# Designing a nanobody against MarR

The starting design is a nanobody (VHH) modeled against the multiple antibiotic resistance protein MarR from Candidatus Venteria ishoeyi.

Target sequence: MIVHIMHTGHLLDNKVSTMLKEFAITHVQFNILKVLEAAHPEPLSVGEIKHGVLFSNSDVTRIIDRLVNKKLVERELCPNNRRKMDIKMSSDGFELLKRIAPKLTETFDDYYERNISDKDAQNIISLLKKIKG

Starting nanobody: QVQLQESGGGLVQAGGSLRLSCAASGRIPNLIQMGWYRQAPGKERELVATIGVYGTKRYADSVRGRFTIARDNAKNTVYLQMNSLNPEDTAVYYCNAELLDPSGYGSNDYWGQGTQVTVSS

The predicted pose of the binder on its target:
């Protein structure tokens, strides 16, 4: 069970990462964009972004720097703490996510429709919730 | 924490349509999934539809092809378009949001108060 879960997670991460190469971003960069999308229009701190990142060992600050350099993310100093940054997605970031969404749906629907029904997908989620906690 | 407010329920004739809305209050950076569940009198709550943070949609077999889930990420709102309604769709419909636990070991479900949908023959 454990080896299958770990290996399946790795394969799914690789599948997303491969598709995202067409858009010149990594999976963790995409994850952060989705986290910012979910909070929109409110900005997030680095700490808040970390709570939504699937990859717990990621250097979120460095990855945000790269997203800012790509002009997909904007940041400004937090008025309440000069060492904190308010982070939000740019309009270019939203446009990129719009281009990715149908490709990601296509990628996973091919994978699932061949092997996993919607009913079985719900059962897998239920069982994984028992394992995680 | 997050609060979920459903709207759009009501009474409709068989074959009709309704659109449910669920607005989430507050910031939800740790969102995994949003969805709709329903509970008919004397029955257990059942899944209707879900939409993951990556956009993957899932439907119960009983509603596939008739119902459509969509999310407006800019407004933290999820919608359920219900077409070709029949009396078996009569239930209280609940909005759900699943968020990552800050501990990193699980997730938490948040529920709205529910909205009644009644389909008359």
């Amino acid at each position: 069970m454990i080896v299958h879960i770990m290996h399946t997670g790795h394969l799914l991460d690789n599948k997303v990462s491969t598709m995202l190469k067409e858009f010149a971003i990594t999976h963790v960069q995409f994850n952060i964009l989705k986290v910012l999308e979910a909070a929109h229009p409110e900005p997030l701190s680095v700490g808040e972004i970390k709570h939504g990142v699937l990859f717990s060992n990621s250097d979120v600050t460095r990855i945000i720097d790269r997203l800012v350099n790509k002009k997909l993310v904007e940041r400004e100093l937090c008025p309440n703490n000069r060492r904190k940054m308010d982070i939000k997605m740019s309009s270019d970031g939203f446009e990129l996510l719009k281009r990715i969404a149908p490709k990601l749906t296509e990628t996973f629907d091919d994978y699932y429709e061949r092997n996993i029904s919607d009913k079985d997908a719900q059962n897998i989620i239920s069982l994984l919730k028992k394992i995680k906690g | 924490q997050v609060q979920l407010q459903e709207s759009g329920g009501g009474l409709v004739q068989a074959g009709g349509s309704l659109r449910l809305s669920c607005a989430a209050s507050g910031r939800i950076p740790n969102l995994i999934q949003m969805g709709w569940y329903r509970q008919a009198p004397g029955k257990e709550r059942e899944l209707v539809a879900t939409i993951g943070v990556y956009g993957t949609k899932r439907y119960a077999d009983s509603v596939r092809g008739r119902f459509t889930i969509a999310r407006d990420n800019a407004k933290n709102t999820v919608y359920l378009q219900m077409n070709s309604l029949n009396p078996e769709d009569t239930a209280v419909y609940y909005c759900n949001a699943e968020l990552l636990d800050p501990s990193g070991y699980g997730s938490n479900d948040y529920w709205g108060q529910g909205t009644q949908v009644t389909v008359s023959s």

Residues are numbered sequentially along each chain, without an antibody numbering scheme. All structures here are computed, so read every effect on binding as a prediction rather than a measurement.

The nanobody engages a mostly helical surface with its CDR loops and part of its framework. In CDR1, R27 forms a salt bridge with target E48, and P29 rests on target L44. In CDR2, Y54 lies against target H27, F30, K34 and L104, while R58 pairs with target D118. In CDR3, L100 packs against target G52, and E98 and D109 pair with target K129.

## Round 1: E to K at position 98, L to Y at 100, G to D at 106

These CDR3 substitutions together give a predicted loss, so the starting design remains the running best. Originally, binder E98 pairs with target K129, L100 meets target G52, and G106 grazes target K132. The variant has no reliable pose from which to read new contacts. A lysine facing K129 could turn attraction into repulsion, but the substitutions cannot be judged separately.

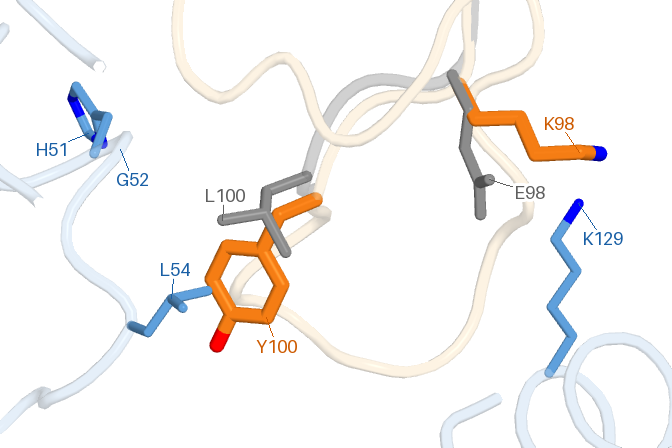
L to Y at 100 and E to K at 98, overlaid on the earlier pose near target H51, G52, L54 and K129, with old side chains gray, new ones orange and target residues blue. Throughout, dashed lines are the polar contacts of just the one model drawn; the text goes by what most predictions agree on, which may be fewer bonds.

## Round 2: Y to I at position 54, L to S at 100, S to Q at 107

This variant, altered in CDR2 and CDR3, is expected to be a weaker binder and is set aside. Its placement on the target is uncertain. Isoleucine cannot reproduce the side-chain hydrogen bond from binder Y54 to target H27, and serine offers target G52 less surface than leucine does. Either could matter, while binder S107 has only a glancing contact with target K129 to lose.

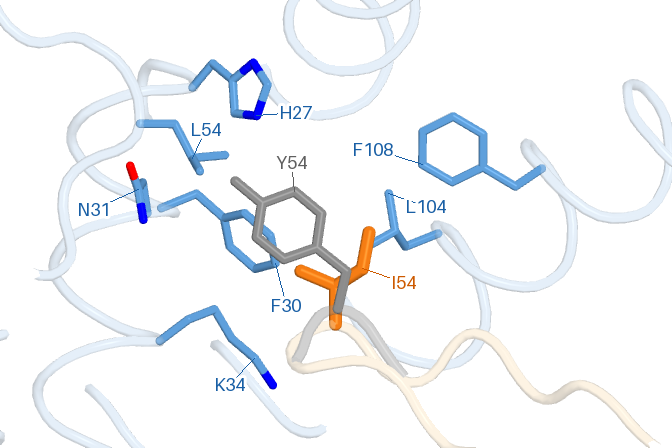
Y to I at 54, overlaid on the earlier pose near target H27, F30, K34 and L104.

## Round 3: Y to W at position 59, P to L at 102, G to L at 106

The predicted effect of this CDR2 and CDR3 combination is negative, and it is dropped. Beforehand, binder Y59 hydrogen-bonds to target D118 through its backbone, while P102 and G106 only brush target H51 and K132. No dependable pose emerges afterward. Replacing proline and glycine may reshape CDR3, but the contacts do not identify a cause.

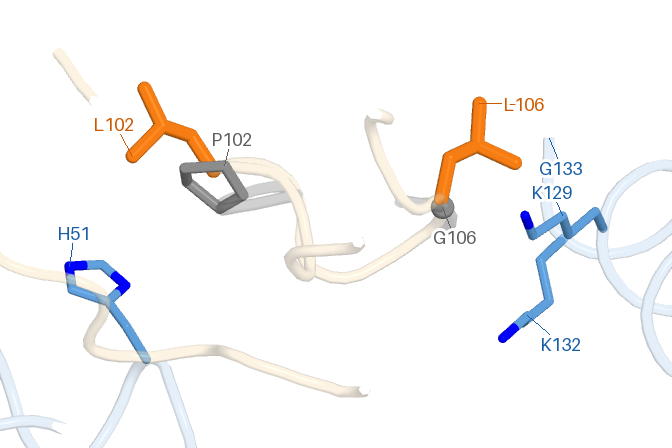
P to L at 102 and G to L at 106, overlaid on the earlier pose near target H51, K129, K132 and G133.

## Round 4: Y to L at position 54

On its own, this CDR2 substitution is predicted to impair binding, so the tyrosine stays. The variant cannot be placed with confidence. Leucine is hydrophobic, but it lacks the flat ring that lies against target F30 and its neighbors, and it has no hydroxyl to offer target H27. Hydrophobicity alone seems insufficient here.

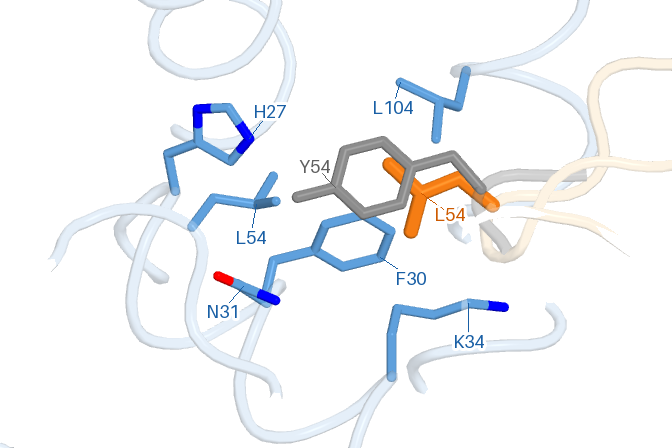
Y to L at 54, overlaid on the earlier pose near target H27, F30, K34 and L104.

## Round 5: L to R at position 100

This CDR3 substitution brings a predicted gain and becomes the running best. Where leucine simply rests on target G52, arginine hydrogen-bonds to the backbone of target H51, G52 and V53 and packs against target L54. Binder T56 also picks up contact with target Y112. Exposed backbone carbonyls are good partners for arginine's long, donor-rich side chain, which probably explains the benefit.

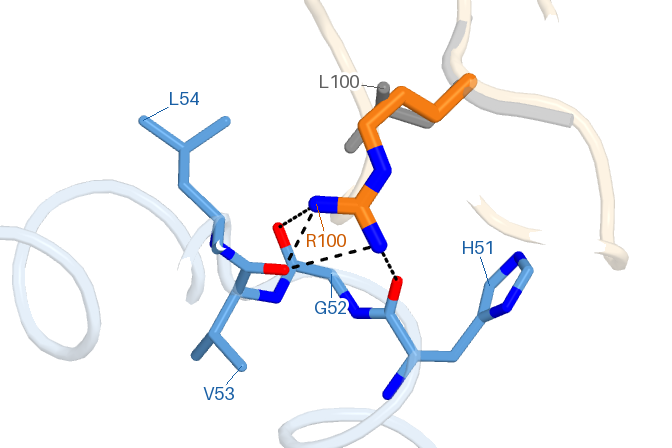
L to R at 100 beside target H51, G52, V53 and L54.

## Round 6: Y to W at position 54

A predicted loss follows from this CDR2 substitution, and it is not kept. Tyrosine's contacts with target H27, F30, K34 and L104 give way to an unresolved pose. Tryptophan is aromatic, but it is bulkier and holds its hydrogen-bond donor elsewhere. Taken with the leucine result, this suggests that the site needs tyrosine's particular shape and polarity.

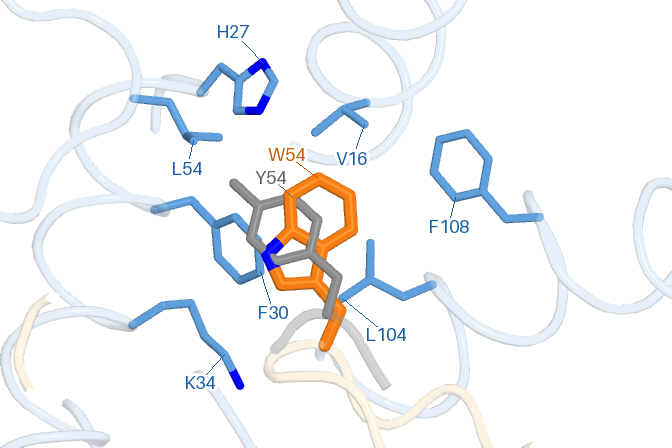
Y to W at 54 among target V16, H27, F30, K34, L104 and F108.

## Round 7: E to D at position 98, D to T at 101, Y to R at 105

Together, these CDR3 substitutions are predicted to improve binding, and all are carried forward. Binder D98 keeps the salt bridge to target K129 with a shorter side chain. T101 makes no steady contact where aspartate grazes target H51, and R105, like the tyrosine, only skims target K132.

Elsewhere, binder R58 gains a salt bridge to target E113 and G106 gains a backbone hydrogen bond to target G133, while R100 stops packing on target L54. The benefit may be indirect, and no single substitution can claim it.

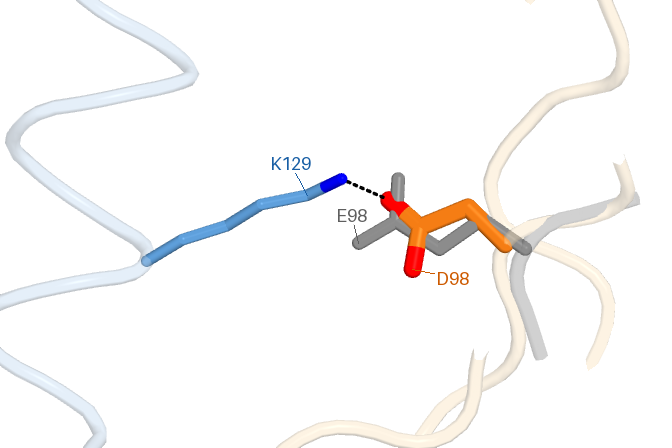
E to D at 98 beside target K129.

## Round 8: P to L at position 29

With this CDR1 substitution, the design is expected to be a stronger binder, and it takes over as the running best. By this stage, proline sits only loosely near target V35, L44, E48 and G52. Leucine reaches farther and packs against target A39, L44 and E48, plausibly filling a partly nonpolar patch. Binder N73 also gains contact with target A38. The gain comes despite binder R27 losing touch with target P43 and L44, and binder V53 losing its backbone bond to target K34.

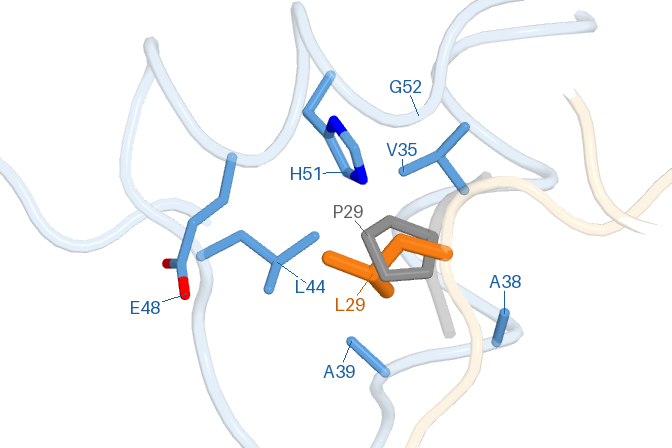
P to L at 29 near target A39, L44, E48 and H51.

## Round 9: L to D at position 29, V to N at 53, R to F at 58

These CDR1 and CDR2 substitutions have a negative predicted effect and are discarded. Binder D29 gives up leucine's packing and brings a negative charge near target E48. F58 still touches target A121 but loses arginine's salt bridges to target E113 and D118 and its bonds to the backbone of I116 and S117. Binder N53 adds a backbone hydrogen bond to target K34, apparently too little to compensate.

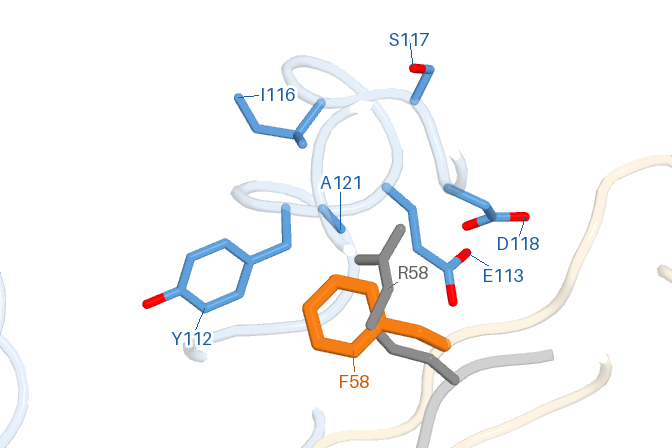
R to F at 58 near target E113, I116, S117, D118 and A121.

## Round 10: L to T at position 29, G to R at 106

This pair, in CDR1 and CDR3, is predicted to impair binding, leaving the running best unchanged. The smaller T29 retains packing on target L44 but not on A39 or E48. Binder R106 leans on target G133, without the backbone hydrogen bond that glycine now makes to target K132. The thinner packing fits a preference for leucine at 29, though either substitution could be responsible.

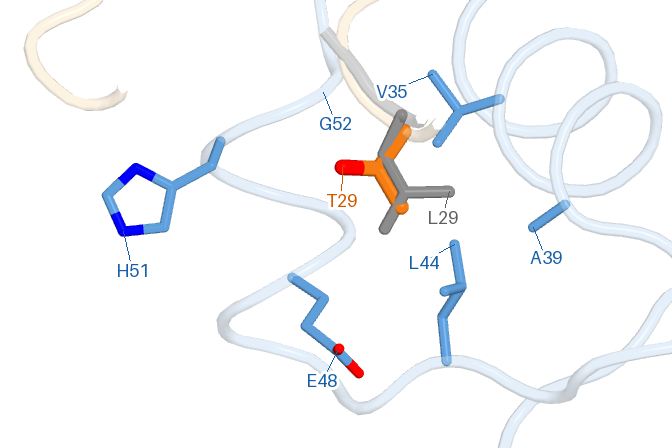
L to T at 29 near target A39, L44 and E48.

## Round 11: R to F at position 27, R to K at 58

Replacing these CDR1 and CDR2 arginines yields a predicted loss, so both are retained. Binder F27 packs on target A39 and E42 but cannot form salt bridges with E42 and E48. K58 still pairs with target D118, yet loses E113 and the backbone bonds to I116 and S117. Arginine's broad charged group may engage more partners than lysine's tip can, although this round does not isolate that effect.

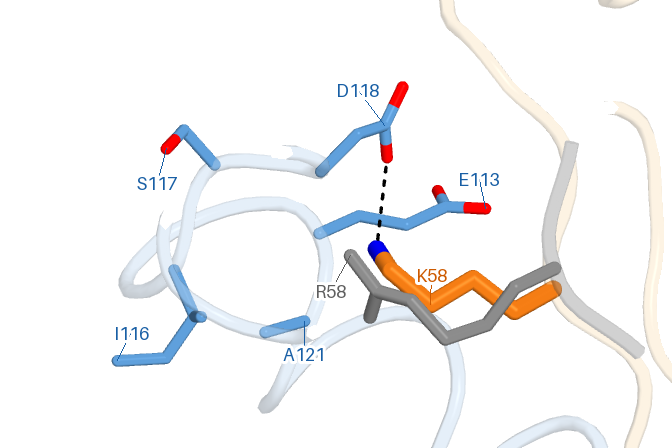
R to K at 58 near target E113, I116, S117, D118 and A121.

## Round 12: Q to R at position 33

The predicted loss from this CDR1 substitution is large, and it is rejected. Binder Q33 hardly contacts target I125, and the variant has no trustworthy pose, so lost contacts explain little. Arginine may crowd the interface or repel nearby target K129. A lightly engaged position is not necessarily free to change.

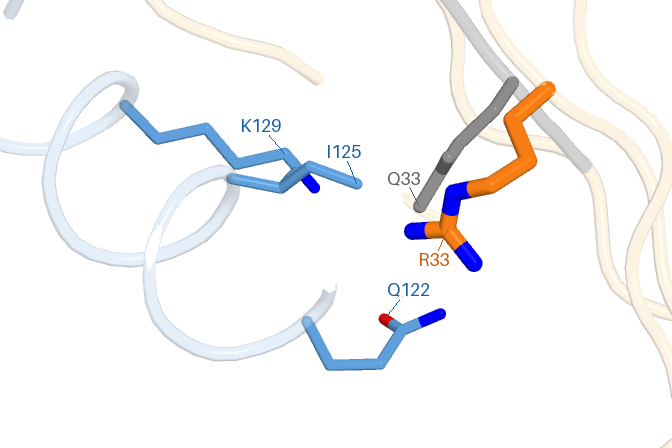
Q to R at 33 near target Q122, I125 and K129.

## Round 13: T to P at position 56, R to T at 100

This CDR2 and CDR3 variant is expected to be a weaker binder and goes no further. Proline at 56 loses threonine's packing on target F108. Binder T100 merely brushes target K132, giving up the bonds to the backbone of target H51, G52 and V53. Threonine is probably too short to reach them, which agrees with round 5, though the proline may contribute too.

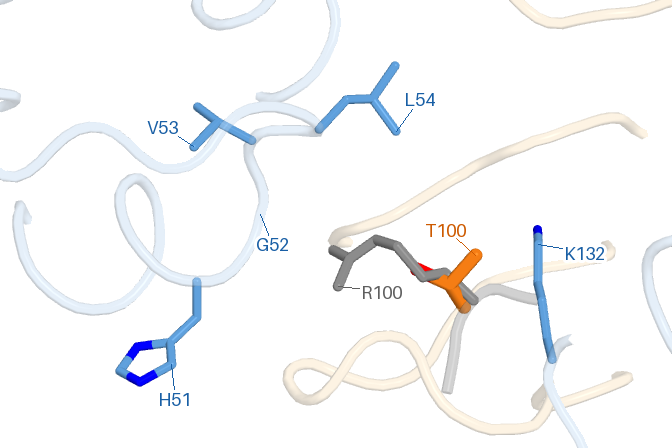
R to T at 100 near target H51, G52, V53, L54 and K132.

## Round 14: V to G at position 53, G to Y at 106

The predicted effect of these CDR2 and CDR3 substitutions is positive, and both enter the running best. Their own contacts do not explain it: binder G53, like valine, only grazes target K34, and Y106 loses glycine's backbone bond to target K132.

The gains appear in CDR1, where binder R27 and I28 hydrogen-bond to the backbone of target P43 and A39, respectively, and L29 packs on target H51. Binder Y54 loses contact with target K34 and N30 with target H51, while an unfavorable approach between binder D61 and target D118 disappears. The nanobody may be settling differently, through either substitution or both.

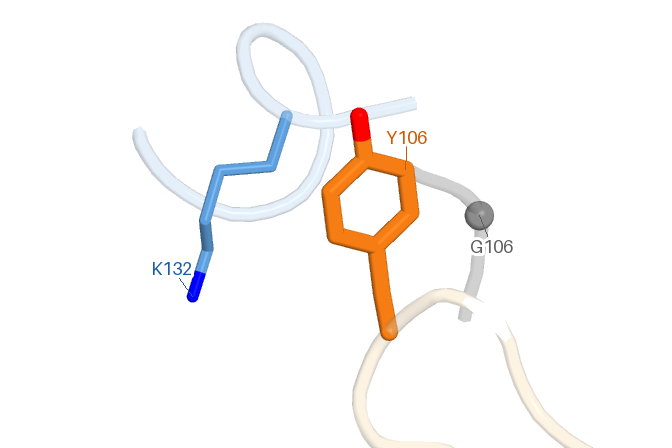
G to Y at 106 near target K132, with the earlier binder overlaid on the variant's pose.

## Round 15: T to R at position 56, K to N at 57

These CDR2 substitutions leave predicted binding about the same, and the running best stands. Binder R56 packs on target D109, which threonine only skirts, but forms no salt bridge. N57 loses lysine's faint contact with that same aspartate. The changes may be minor or may offset each other.

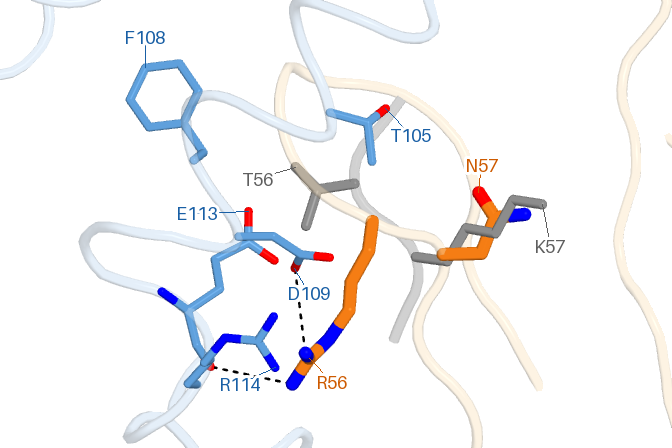
T to R at 56 and K to N at 57 near target F108, D109 and E113.

## Round 16: K to T at position 57

Alone, this CDR2 substitution is predicted to be essentially neutral, and it is not adopted. Lysine's fleeting contact with target D109 disappears, and threonine adds no steady one. This side chain appears to contribute little.

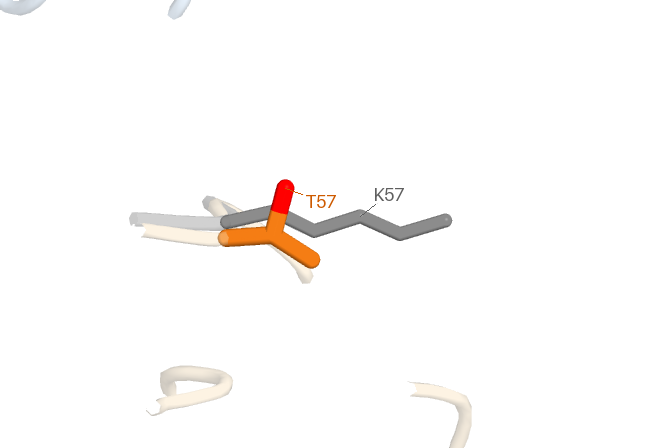
K to T at 57, with no target residue close enough to be drawn.

## Round 17: Y to L at position 54

In the current background, this CDR2 substitution produces a large predicted loss, and tyrosine is kept. Binder Y54 now nestles among target V16, H27, F30, L104 and F108 and still hydrogen-bonds to H27. With leucine, the pose again becomes uncertain. The gains made elsewhere do not appear to relieve the dependence on this tyrosine.

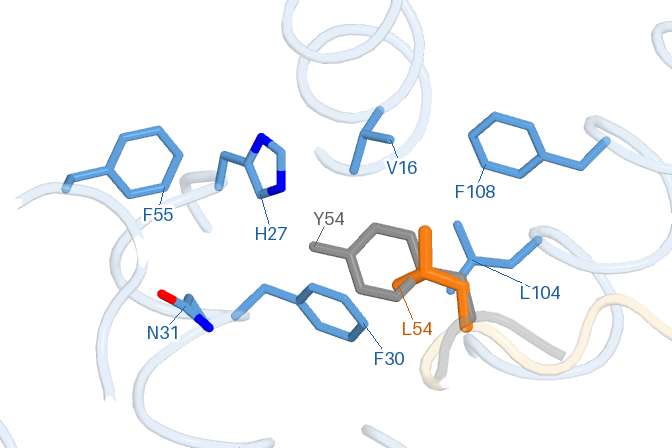
Y to L at 54 among target V16, H27, F30, L104 and F108.

## The resulting design

The overall best is the design from round 14, which combines the substitutions of rounds 5, 7, 8 and 14. It is expected to be a much stronger binder than the start, although its modeled interface is only moderately certain.

Final nanobody: QVQLQESGGGLVQAGGSLRLSCAASGRILNLIQMGWYRQAPGKERELVATIGGYGTKRYADSVRGRFTIARDNAKNTVYLQMNSLNPEDTAVYYCNADLRTPSGRYSNDYWGQGTQVTVSS

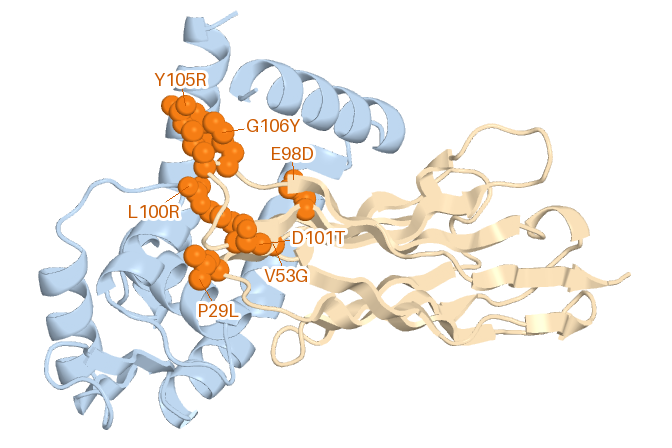
The final complex, with the target pale blue, the binder pale orange and side chains that differ from the start shown as orange spheres.

## What this target wants from a binder

The predictions favor tyrosine at binder position 54, filling the largely hydrophobic site around target F30, L104 and F108 while hydrogen-bonding to H27. They also favor a long hydrogen-bond donor, arginine, at 100 to reach the target backbone around H51, and a nonpolar leucine at 29 against target L44 and H51. Single substitutions support each of these choices.

Charge pairing surrounds those contacts: binder R27 with target E48, R58 with target D118, and D98 and D109 with target K129. The predictions favor preserving these pairs, though the evidence comes from combined substitutions and binder D109 is never varied. Binder G53 and Y106 are supported only as a pair, and position 57 looks tolerant.

The models argue most clearly against leucine or tryptophan at 54 and arginine at 33. More tentatively, they disfavor short polar side chains at 29 and 100, replacing the arginines at 27 and 58, and placing a positive charge opposite target K129.